Engineer: The target is shikimate kinase from Leptospiraceae, though the sequence may cover only one domain of it.
Target sequence: MSGTKTIALIGGRGAGKSKISRKLGKRLGRLVLSTDALIGYEAGGLTTASIVEREGWQGFRDREYNILARCATMPGIVLDCGGGMPVDLSDNGEEIFSERKAQLLREHTFVIYIKRNMDWLLSRGLADANRPGLSADYRALLERRLPWYERLADTVLEMDNLSVPQGVEWIVTRLANRA
Starting binder sequence: MSDLDGLVVKDDIDDKEVSFHSRLDPDDPDYVIVTVYFKGEYHVFRVRSAGRSPKEVFEEAKAKLLAL

Predicted complex (target, then binder):
């Protein structure tokens, strides 16, 4: 009854989550937070790369979990989740589905997967799409993660053939139909 | 301590991403210091936070920025 559930946007790097989140927040009158920006600011202004260098990916995932825990219960926000939100690490450092973050998202948020096709994500998510080794590594990462975004999502926004404003209005309509 | 200590809020002004950063005022816990980089300059606003939601605080900071 009290409070408005946090809306969490998930999806691969390059999907448009950042711009969609800001426009959605303006449309709904909600503050917009970014998990990666909060992690960096909490770490003293460090980049993701610097945090990983100092603390490993495990350290970054723990920071990400703590930031999600802080944000998920805040009423009335839009949360732009980093591309690794569904990800945790096994004992040997391999990416696995994050049960702890999934639990927080399930209990406290409405999750929208901002979905783009693979070619879009590869072109937008790489520093240099013409480097085959980097592209192949990133493709494998995306192939592993994309099913996890589906698994987390309460609803899926198919962004292919939509403009950002159209995607935002799709979300607004979907939220209104749930009210 | 406060939801406003160490918070980063993203917004659009003139179709450009803008980030508002907040920290508790070290001299008075009823206030926050909101910092934002906009049009080549850092802007710093002291905003009363006591009895107010984070949304009210950041809306005031944005209003102050836009009034410059």
Every structure and every effect on binding discussed here is a computed estimate, and none of it has been tested in the lab.
The first step makes two swaps in the binder: aspartate in place of Gly6 and alanine in place of Asp11. How do you rate the pair?

Analyst: Harmful, most likely, and by a large margin, so the parent stays as it is. Both residues sit on the binder's first strand. In the parent, Gly6 lightly touches the target's Leu38, Tyr41 and Arg70, and Asp11 grazes its Arg22. The variant has no reliable modeled placement, so its new contacts can't be read. One possible reason is that Asp6 brings a charge up against Leu38, which is nonpolar.

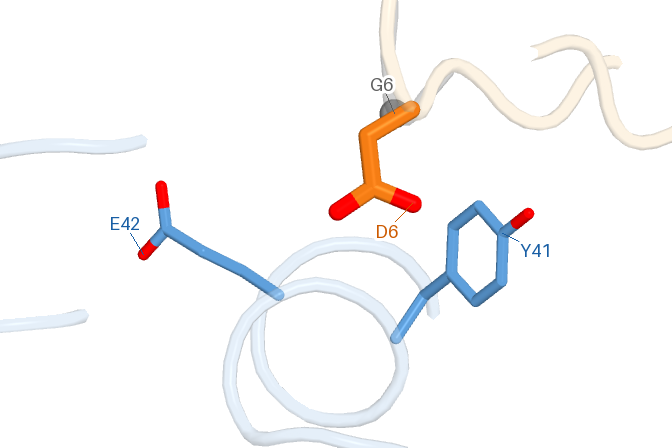
Aspartate (orange) in place of Gly6 (gray), laid onto the parent's pose, with the target's Tyr41 and Glu42 in blue. Here and below, any dashes link polar atoms that lie close in one sampled model; the text follows the consensus of the predictions, so the two can differ.

Engineer: The next step has four swaps: leucine in place of Val8, leucine in place of Lys10, arginine in place of Glu17 and lysine in place of His21. True or false: they make the binder weaker?

Analyst: True; it is predicted to become much weaker, and the parent is kept. In the parent, Val8 lies against the target's Leu38 and Tyr41, Lys10 against Arg22, Val32 and Ser34, and His21 against Tyr41. Glu17, on the second strand, forms a salt bridge with Arg22. The model finds no dependable pose for the variant. Arg17 would probably repel Arg22, since both are positive, but the four swaps can't be separated.

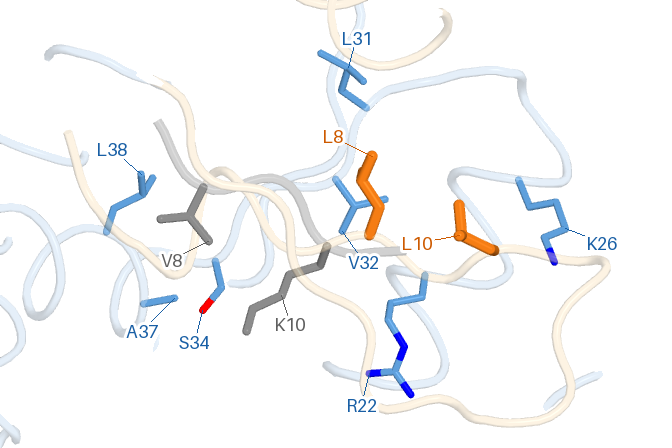
Leucine in place of Val8 and of Lys10, laid onto the parent's pose, near the target's Arg22, Val32, Ser34 and Leu38.

Engineer: Now glutamate in place of Asp5, with serine in place of Glu17. Which way does binding go?

Analyst: Downward: binding is expected to deteriorate plainly, though not drastically. The parent stands. Residue 5 is in the loop before the first strand, and its backbone hydrogen bond to the target's Arg70 survives the swap. Ser17 still rests on Arg22 but has no charge for a salt bridge, and the binder's Asp12 and Asp15 both lose theirs with Lys23. Reduced charge pairing with this positive patch is the likely reason.

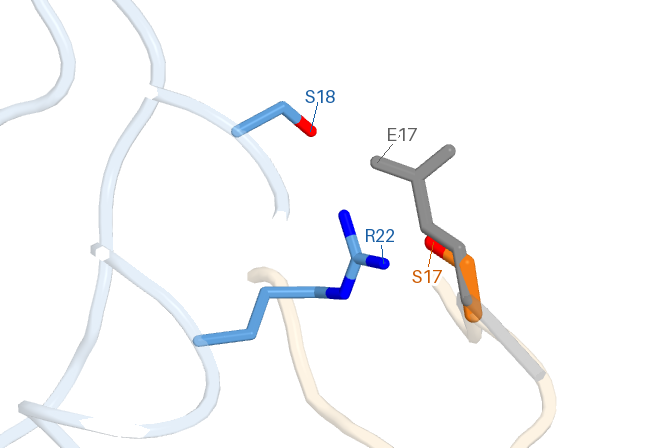
Serine in place of Glu17, beside the target's Ser18 and Arg22.

Engineer: The next step puts valine in place of Leu7, arginine in place of Lys10, leucine in place of His21 and glutamate in place of Arg23. Does that improve recognition of the target?

Analyst: No, recognition is predicted to worsen severely, and the parent remains. Leu7 covers the target's Leu33 in the parent, while Arg23, on the second strand, both leans on Tyr41 and hydrogen-bonds to it. Lys10 and His21 have the contacts already described. None of the replacements can be placed with confidence. Valine is smaller than leucine, so it may cover Leu33 less well, but any of the four could be to blame.

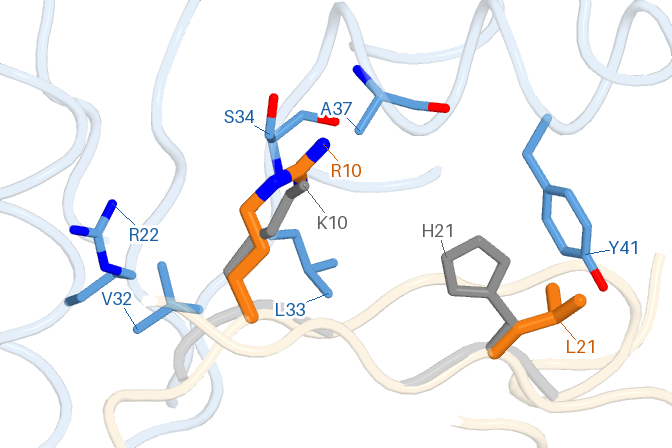
Arginine in place of Lys10 and leucine in place of His21, laid onto the parent's pose, near the target's Arg22, Val32, Ser34 and Tyr41.

Engineer: Next come valine in place of Ser2, lysine in place of Leu7, proline in place of Val8 and glutamine in place of Val9. Is binding diminished?

Analyst: Yes, it is predicted to be greatly diminished, so the parent carries on. Ser2 only brushes the target's Arg70, but the other three form a nonpolar run: Leu7 on Leu33, Val8 on Leu38 and Tyr41, Val9 on Leu31. No trustworthy pose emerges for the variant. Lysine and glutamine probably suit those leucines poorly, being polar where the parent is greasy.

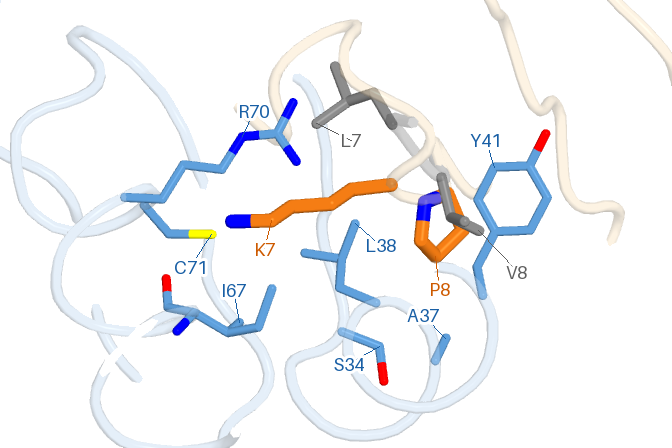
Lysine in place of Leu7 and proline in place of Val8, laid onto the parent's pose, near the target's Leu38, Tyr41 and Arg70.

Engineer: This step brings in bulk: tyrosine in place of Gly6, tyrosine in place of Val9 and tryptophan in place of Lys10, along with glutamine in place of Glu17. Your rating?

Analyst: Harmful, most likely, and strongly so; the parent is unchanged. The swaps touch the strand that runs along the target's Leu31, Val32 and Ser34, plus the salt bridge from Glu17 to Arg22. The modeled placement is too uncertain to show what replaces them. Three large aromatic side chains so close together may simply be too crowded, though the loss of charge at 17 is mixed in.

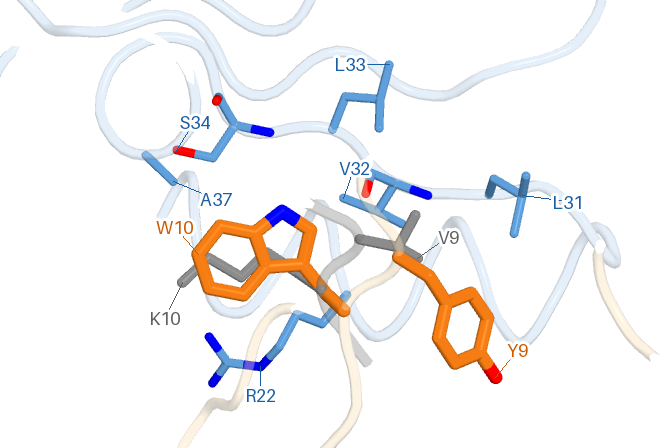
Tyrosine in place of Val9 and tryptophan in place of Lys10, near the target's Arg22, Leu31, Val32 and Ser34.

Engineer: Now tryptophan in place of Asp5, serine in place of Glu17, valine in place of His21 and methionine in place of Arg23. True or false: the binder becomes weaker?

Analyst: True; a large loss is predicted, and the parent holds. At stake are the backbone hydrogen bond from Asp5 to the target's Arg70, Glu17's salt bridge with Arg22, and the contacts of His21 and Arg23 with Tyr41. The variant's pose is unreliable. Val21 has no aromatic ring to set against Tyr41, which may contribute, but nothing isolates it.

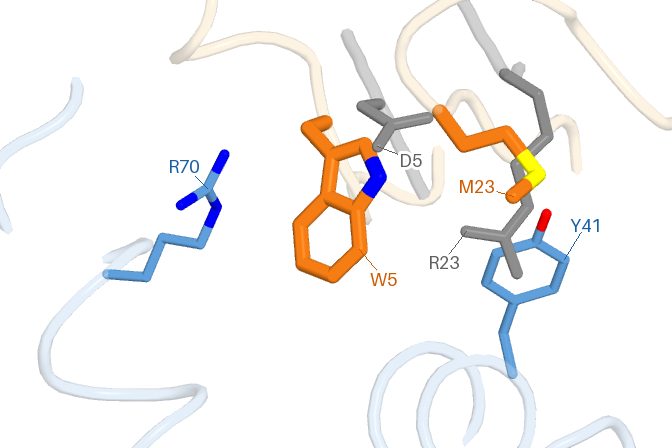
Tryptophan in place of Asp5 and methionine in place of Arg23, near the target's Tyr41 and Arg70.

Engineer: A smaller step: asparagine in place of Asp5 and asparagine in place of Phe58. Which direction?

Analyst: Downward: binding is predicted to deteriorate sharply, and the parent stays. Phe58 is on the binder's helix, where its ring lies on the target's Leu31; Asp5 contributes its backbone contact with Arg70. Again the variant can't be placed with confidence. Asparagine is small and polar, so it is probably a poor substitute for phenylalanine against a leucine. How much the swap at 5 adds is unknown.

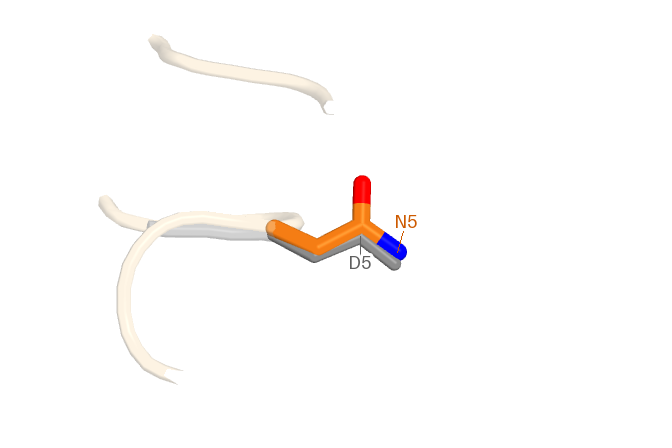
Asparagine in place of Asp5, laid onto the parent's pose, with no target residue close enough to be drawn.

Engineer: Next, leucine in place of Val9, histidine in place of Asp12, glutamate in place of Asp15 and aspartate in place of Glu17. Does recognition improve?

Analyst: No, it is predicted to worsen by a wide margin; the parent is retained. This step reworks the binder's acidic group. In the parent, Asp12 forms salt bridges with the target's Arg22 and Lys23 and a backbone hydrogen bond to Lys26, Asp15 pairs with Lys23, and Glu17 with Arg22. The model settles on no pose. His12 gives up a negative charge facing several positive ones, a plausible cause among four swaps.

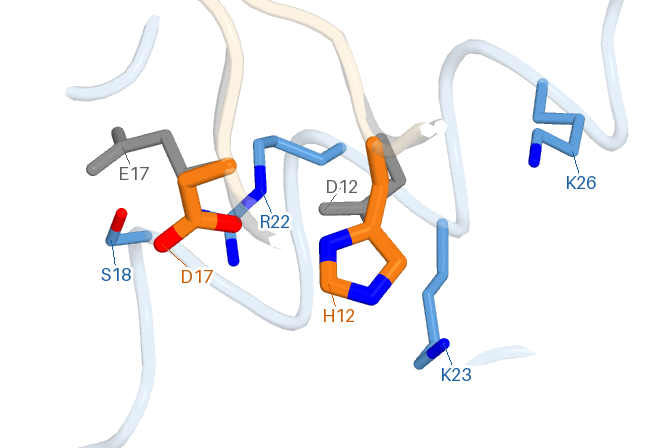
Histidine in place of Asp12 and aspartate in place of Glu17, laid onto the parent's pose, near the target's Arg22, Lys23 and Lys26.

Engineer: Then valine in place of Lys10 and glutamate in place of Asp15. Is binding diminished?

Analyst: Yes, plainly diminished by the prediction, so the parent is kept. Val10 keeps its backbone pairing with the target's Val32 and its packing on Arg22 and Val32, but no longer covers Ser34, perhaps because it is shorter than lysine. Glu15 loses the salt bridge with Lys23 and only grazes Lys19. Elsewhere, the binder's Asp11 gains a salt bridge with Lys26, while Arg23 drops its hydrogen bond to Tyr41. The two swaps share the blame.

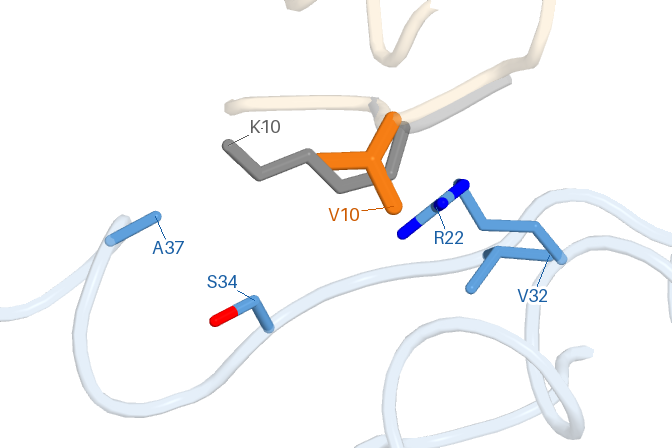
Valine in place of Lys10, near the target's Arg22, Val32 and Ser34.

Engineer: This step uses glutamate in place of Leu7, glutamine in place of Lys10, phenylalanine in place of Arg23 and tryptophan in place of Phe58. How do you rate it?

Analyst: Harmful, most likely, with a large drop, and the parent stands. Here the binder settles in a different pose. Phe23 now lies on the target's Leu31, Leu33 and Met74 instead of Tyr41. Glu7 makes only slight contact with Leu31, and Gln10 and Trp58 have no lasting contact at all. Phe23's attraction to that nonpolar patch may help shift the binder, at the cost of the parent's other contacts.

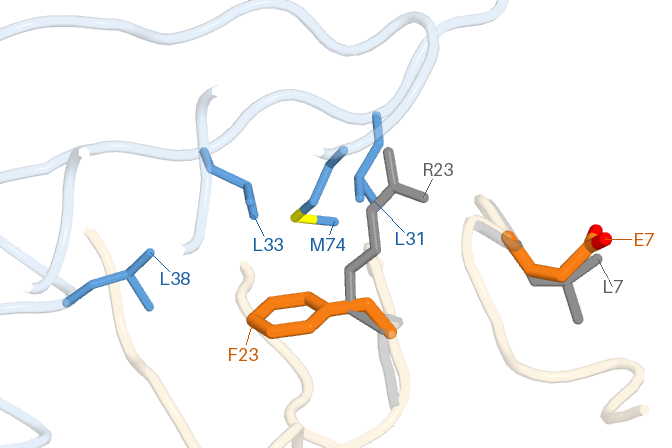
Glutamate in place of Leu7 and phenylalanine in place of Arg23, with the old binder laid onto the new pose, near the target's Leu31, Leu33 and Met74.

Engineer: Now arginine in place of Met1 and tyrosine in place of His21. True or false: the binder becomes weaker?

Analyst: False; it is predicted to become a stronger binder, by a plain margin. Both swaps are carried forward into a new parent. Tyr21 still lies on the target's Tyr41, and its larger aromatic side chain may cover that residue better. Nearby, Val8 also reaches Ala37, and the backbone of Ser22 hydrogen-bonds to Tyr41. In exchange, Asp12 loses its salt bridge with Lys23 and Arg23 its hydrogen bond to Tyr41. Arg1 ends up near Arg70, a like charge, so it looks a less likely source of the gain, but it isn't tested alone.

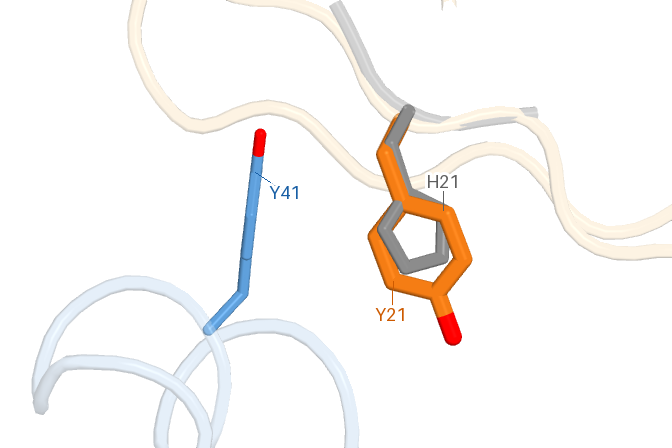
Tyrosine in place of His21, against the target's Tyr41.

Engineer: On that parent, glutamate in place of Lys10 and proline in place of Glu17. Which direction?

Analyst: No directional change is predicted, so the parent stays without these swaps. Glu10 keeps everything Lys10 has: packing on the target's Arg22, Val32 and Ser34, and the backbone pairing with Val32. Pro17 still rests on Arg22 but can't form the salt bridge. Glu10 may make up for that by placing a negative charge near Arg22, though no new salt bridge appears in the model.

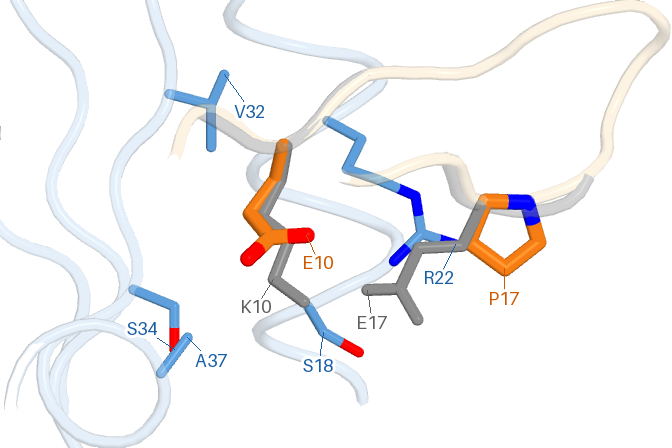
Glutamate in place of Lys10 and proline in place of Glu17, near the target's Arg22, Val32 and Ser34.

Engineer: The next step has methionine in place of Asp11, asparagine in place of His43, leucine in place of Pro54 and tyrosine in place of Leu65. Does recognition improve?

Analyst: Yes, recognition is predicted to improve plainly, and all four swaps join the parent. The contacts don't explain why. Met11 grazes the target's Arg22 just as Asp11 does, Leu54 touches Leu31 as lightly as Pro54, and residues 43 and 65 make no steady contact before or after. Elsewhere, Asp12 trades its salt bridge with Arg22 for one with Lys23, and Lys10 no longer packs on Val32. Which swap matters is open.

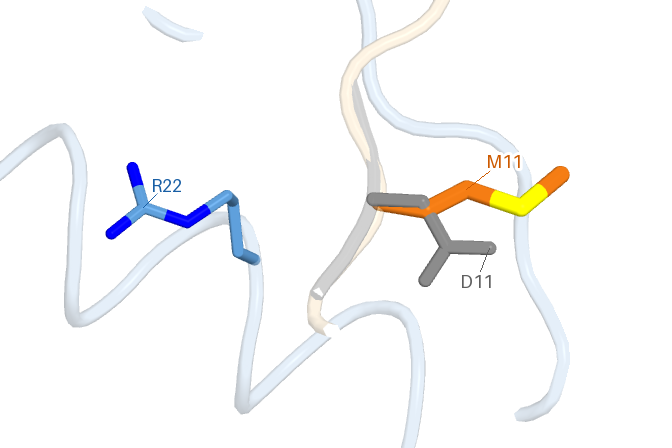
Methionine in place of Asp11, near the target's Arg22.

Engineer: From this parent, proline in place of Met11 and glutamate in place of Asp12. Is binding diminished?

Analyst: Yes, plainly diminished according to the prediction, and the parent is kept. Glu12 actually bridges both Arg22 and Lys23 of the target, so the charge pairing at 12 isn't what is missing. The losses lie elsewhere: Val9 comes off Leu31, Glu17 stops packing on Arg22, and Arg23 stops packing on Tyr41. Proline has no backbone N-H to give to strand pairing, so Pro11 may disturb the first strand.

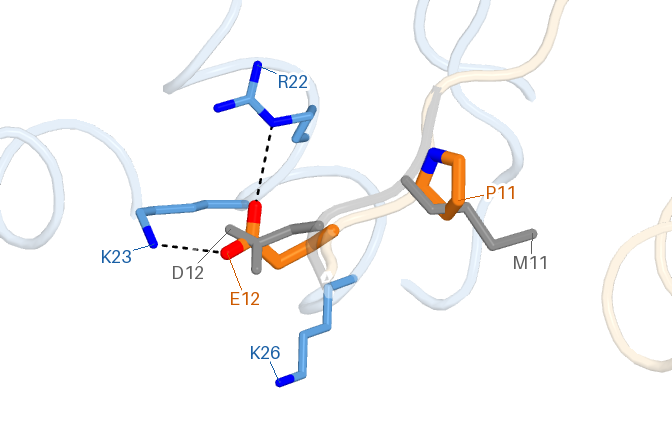
Proline in place of Met11 and glutamate in place of Asp12, near the target's Arg22, Lys23 and Lys26.

Engineer: Then glutamate in place of Asp3 and leucine in place of Gly6. Your rating?

Analyst: Neutral, most likely; the parent goes on without them. Leu6 packs on the target's Tyr41 and Glu42, and the backbones of residues 3 and 6 both hydrogen-bond to Arg70. Leu7 and Val9 also pick up packing on Leu33. Against that, Arg23 loses its packing on Tyr41, which may offset the gains.

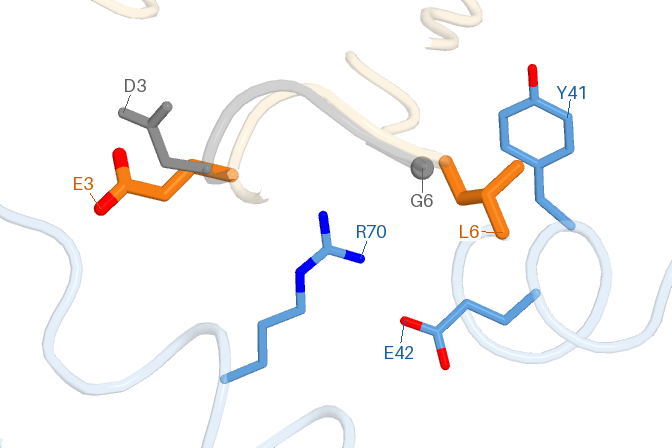
Glutamate in place of Asp3 and leucine in place of Gly6, near the target's Tyr41, Glu42 and Arg70.

Engineer: Next, tyrosine in place of Asp5, valine in place of Gly6, histidine in place of Leu7 and leucine in place of Glu17. True or false: the binder becomes weaker?

Analyst: True; it is predicted to become far weaker, and the parent is unchanged. The swaps put at risk the backbone contact of Asp5 with the target's Arg70, the light nonpolar touches of Leu7 on Leu33, Leu38 and Met74, and Glu17's links to Ser18 and Arg22. No pose can be relied on. His7 is more polar than leucine and may suit that greasy surface less, but the step can't single it out.

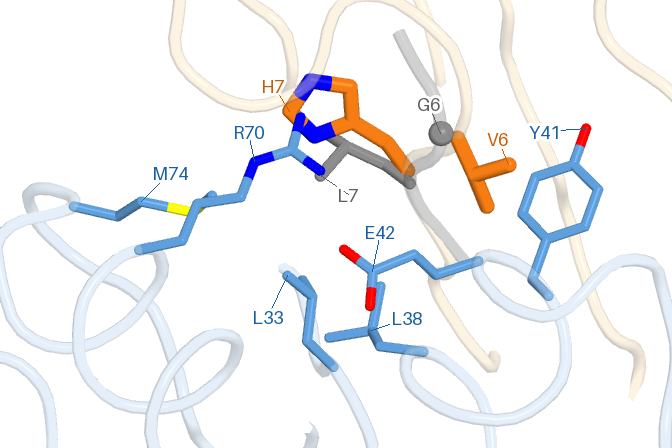
Valine in place of Gly6 and histidine in place of Leu7, laid onto the parent's pose, near the target's Leu33, Leu38, Tyr41 and Met74.

Engineer: Which design stands at the end, and what does this target want from a binder?

Analyst: The best by prediction is the parent carrying Arg1, Met11, Tyr21, Asn43, Leu54 and Tyr65.
Best design sequence: RSDLDGLVVKMDIDDKEVSFYSRLDPDDPDYVIVTVYFKGEYNVFRVRSAGRSLKEVFEEAKAKYLAL

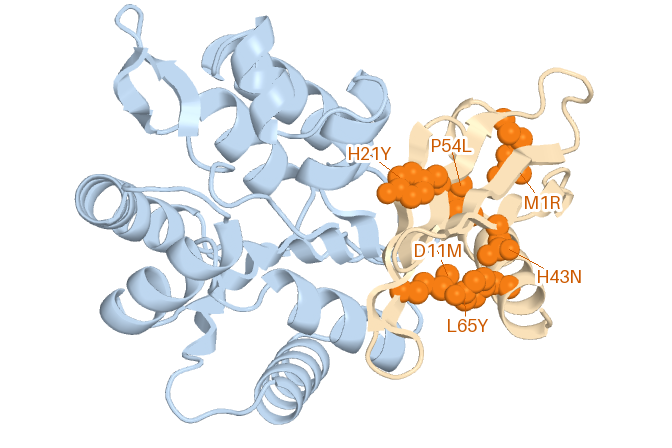
The whole complex, with the target in pale blue, the binder in pale orange and the side chains that differ from the start as orange spheres.

Engineer: And the lessons?

Analyst: The predictions favor a nonpolar face on the binder, with Val8 on the target's Ala37, Leu38 and Tyr41, and Val9 and Phe58 on Leu31. Every step that changes one of these, or Leu7, scores far worse, even with another nonpolar side chain, though always alongside other swaps.

They also favor negative charge facing Arg22, Lys23 and Lys26, from Asp12, Asp15 and Glu17. Position 17 is not absolute, since proline is tolerated there when glutamate sits at 10. Position 10 accepts lysine or glutamate, while valine, in company, does worse.

Against Tyr41, an aromatic residue at 21 looks best, with tyrosine favored over histidine, and Arg23 is worth keeping. At 5, aspartate is the safe choice, and at 6, glycine or leucine.

What to avoid is polar side chains over the leucines, positive charge at 17, proline at 8 or 11, and several changes at once along the first strand. Most of these cautions come from combined swaps, so they are leanings rather than rules.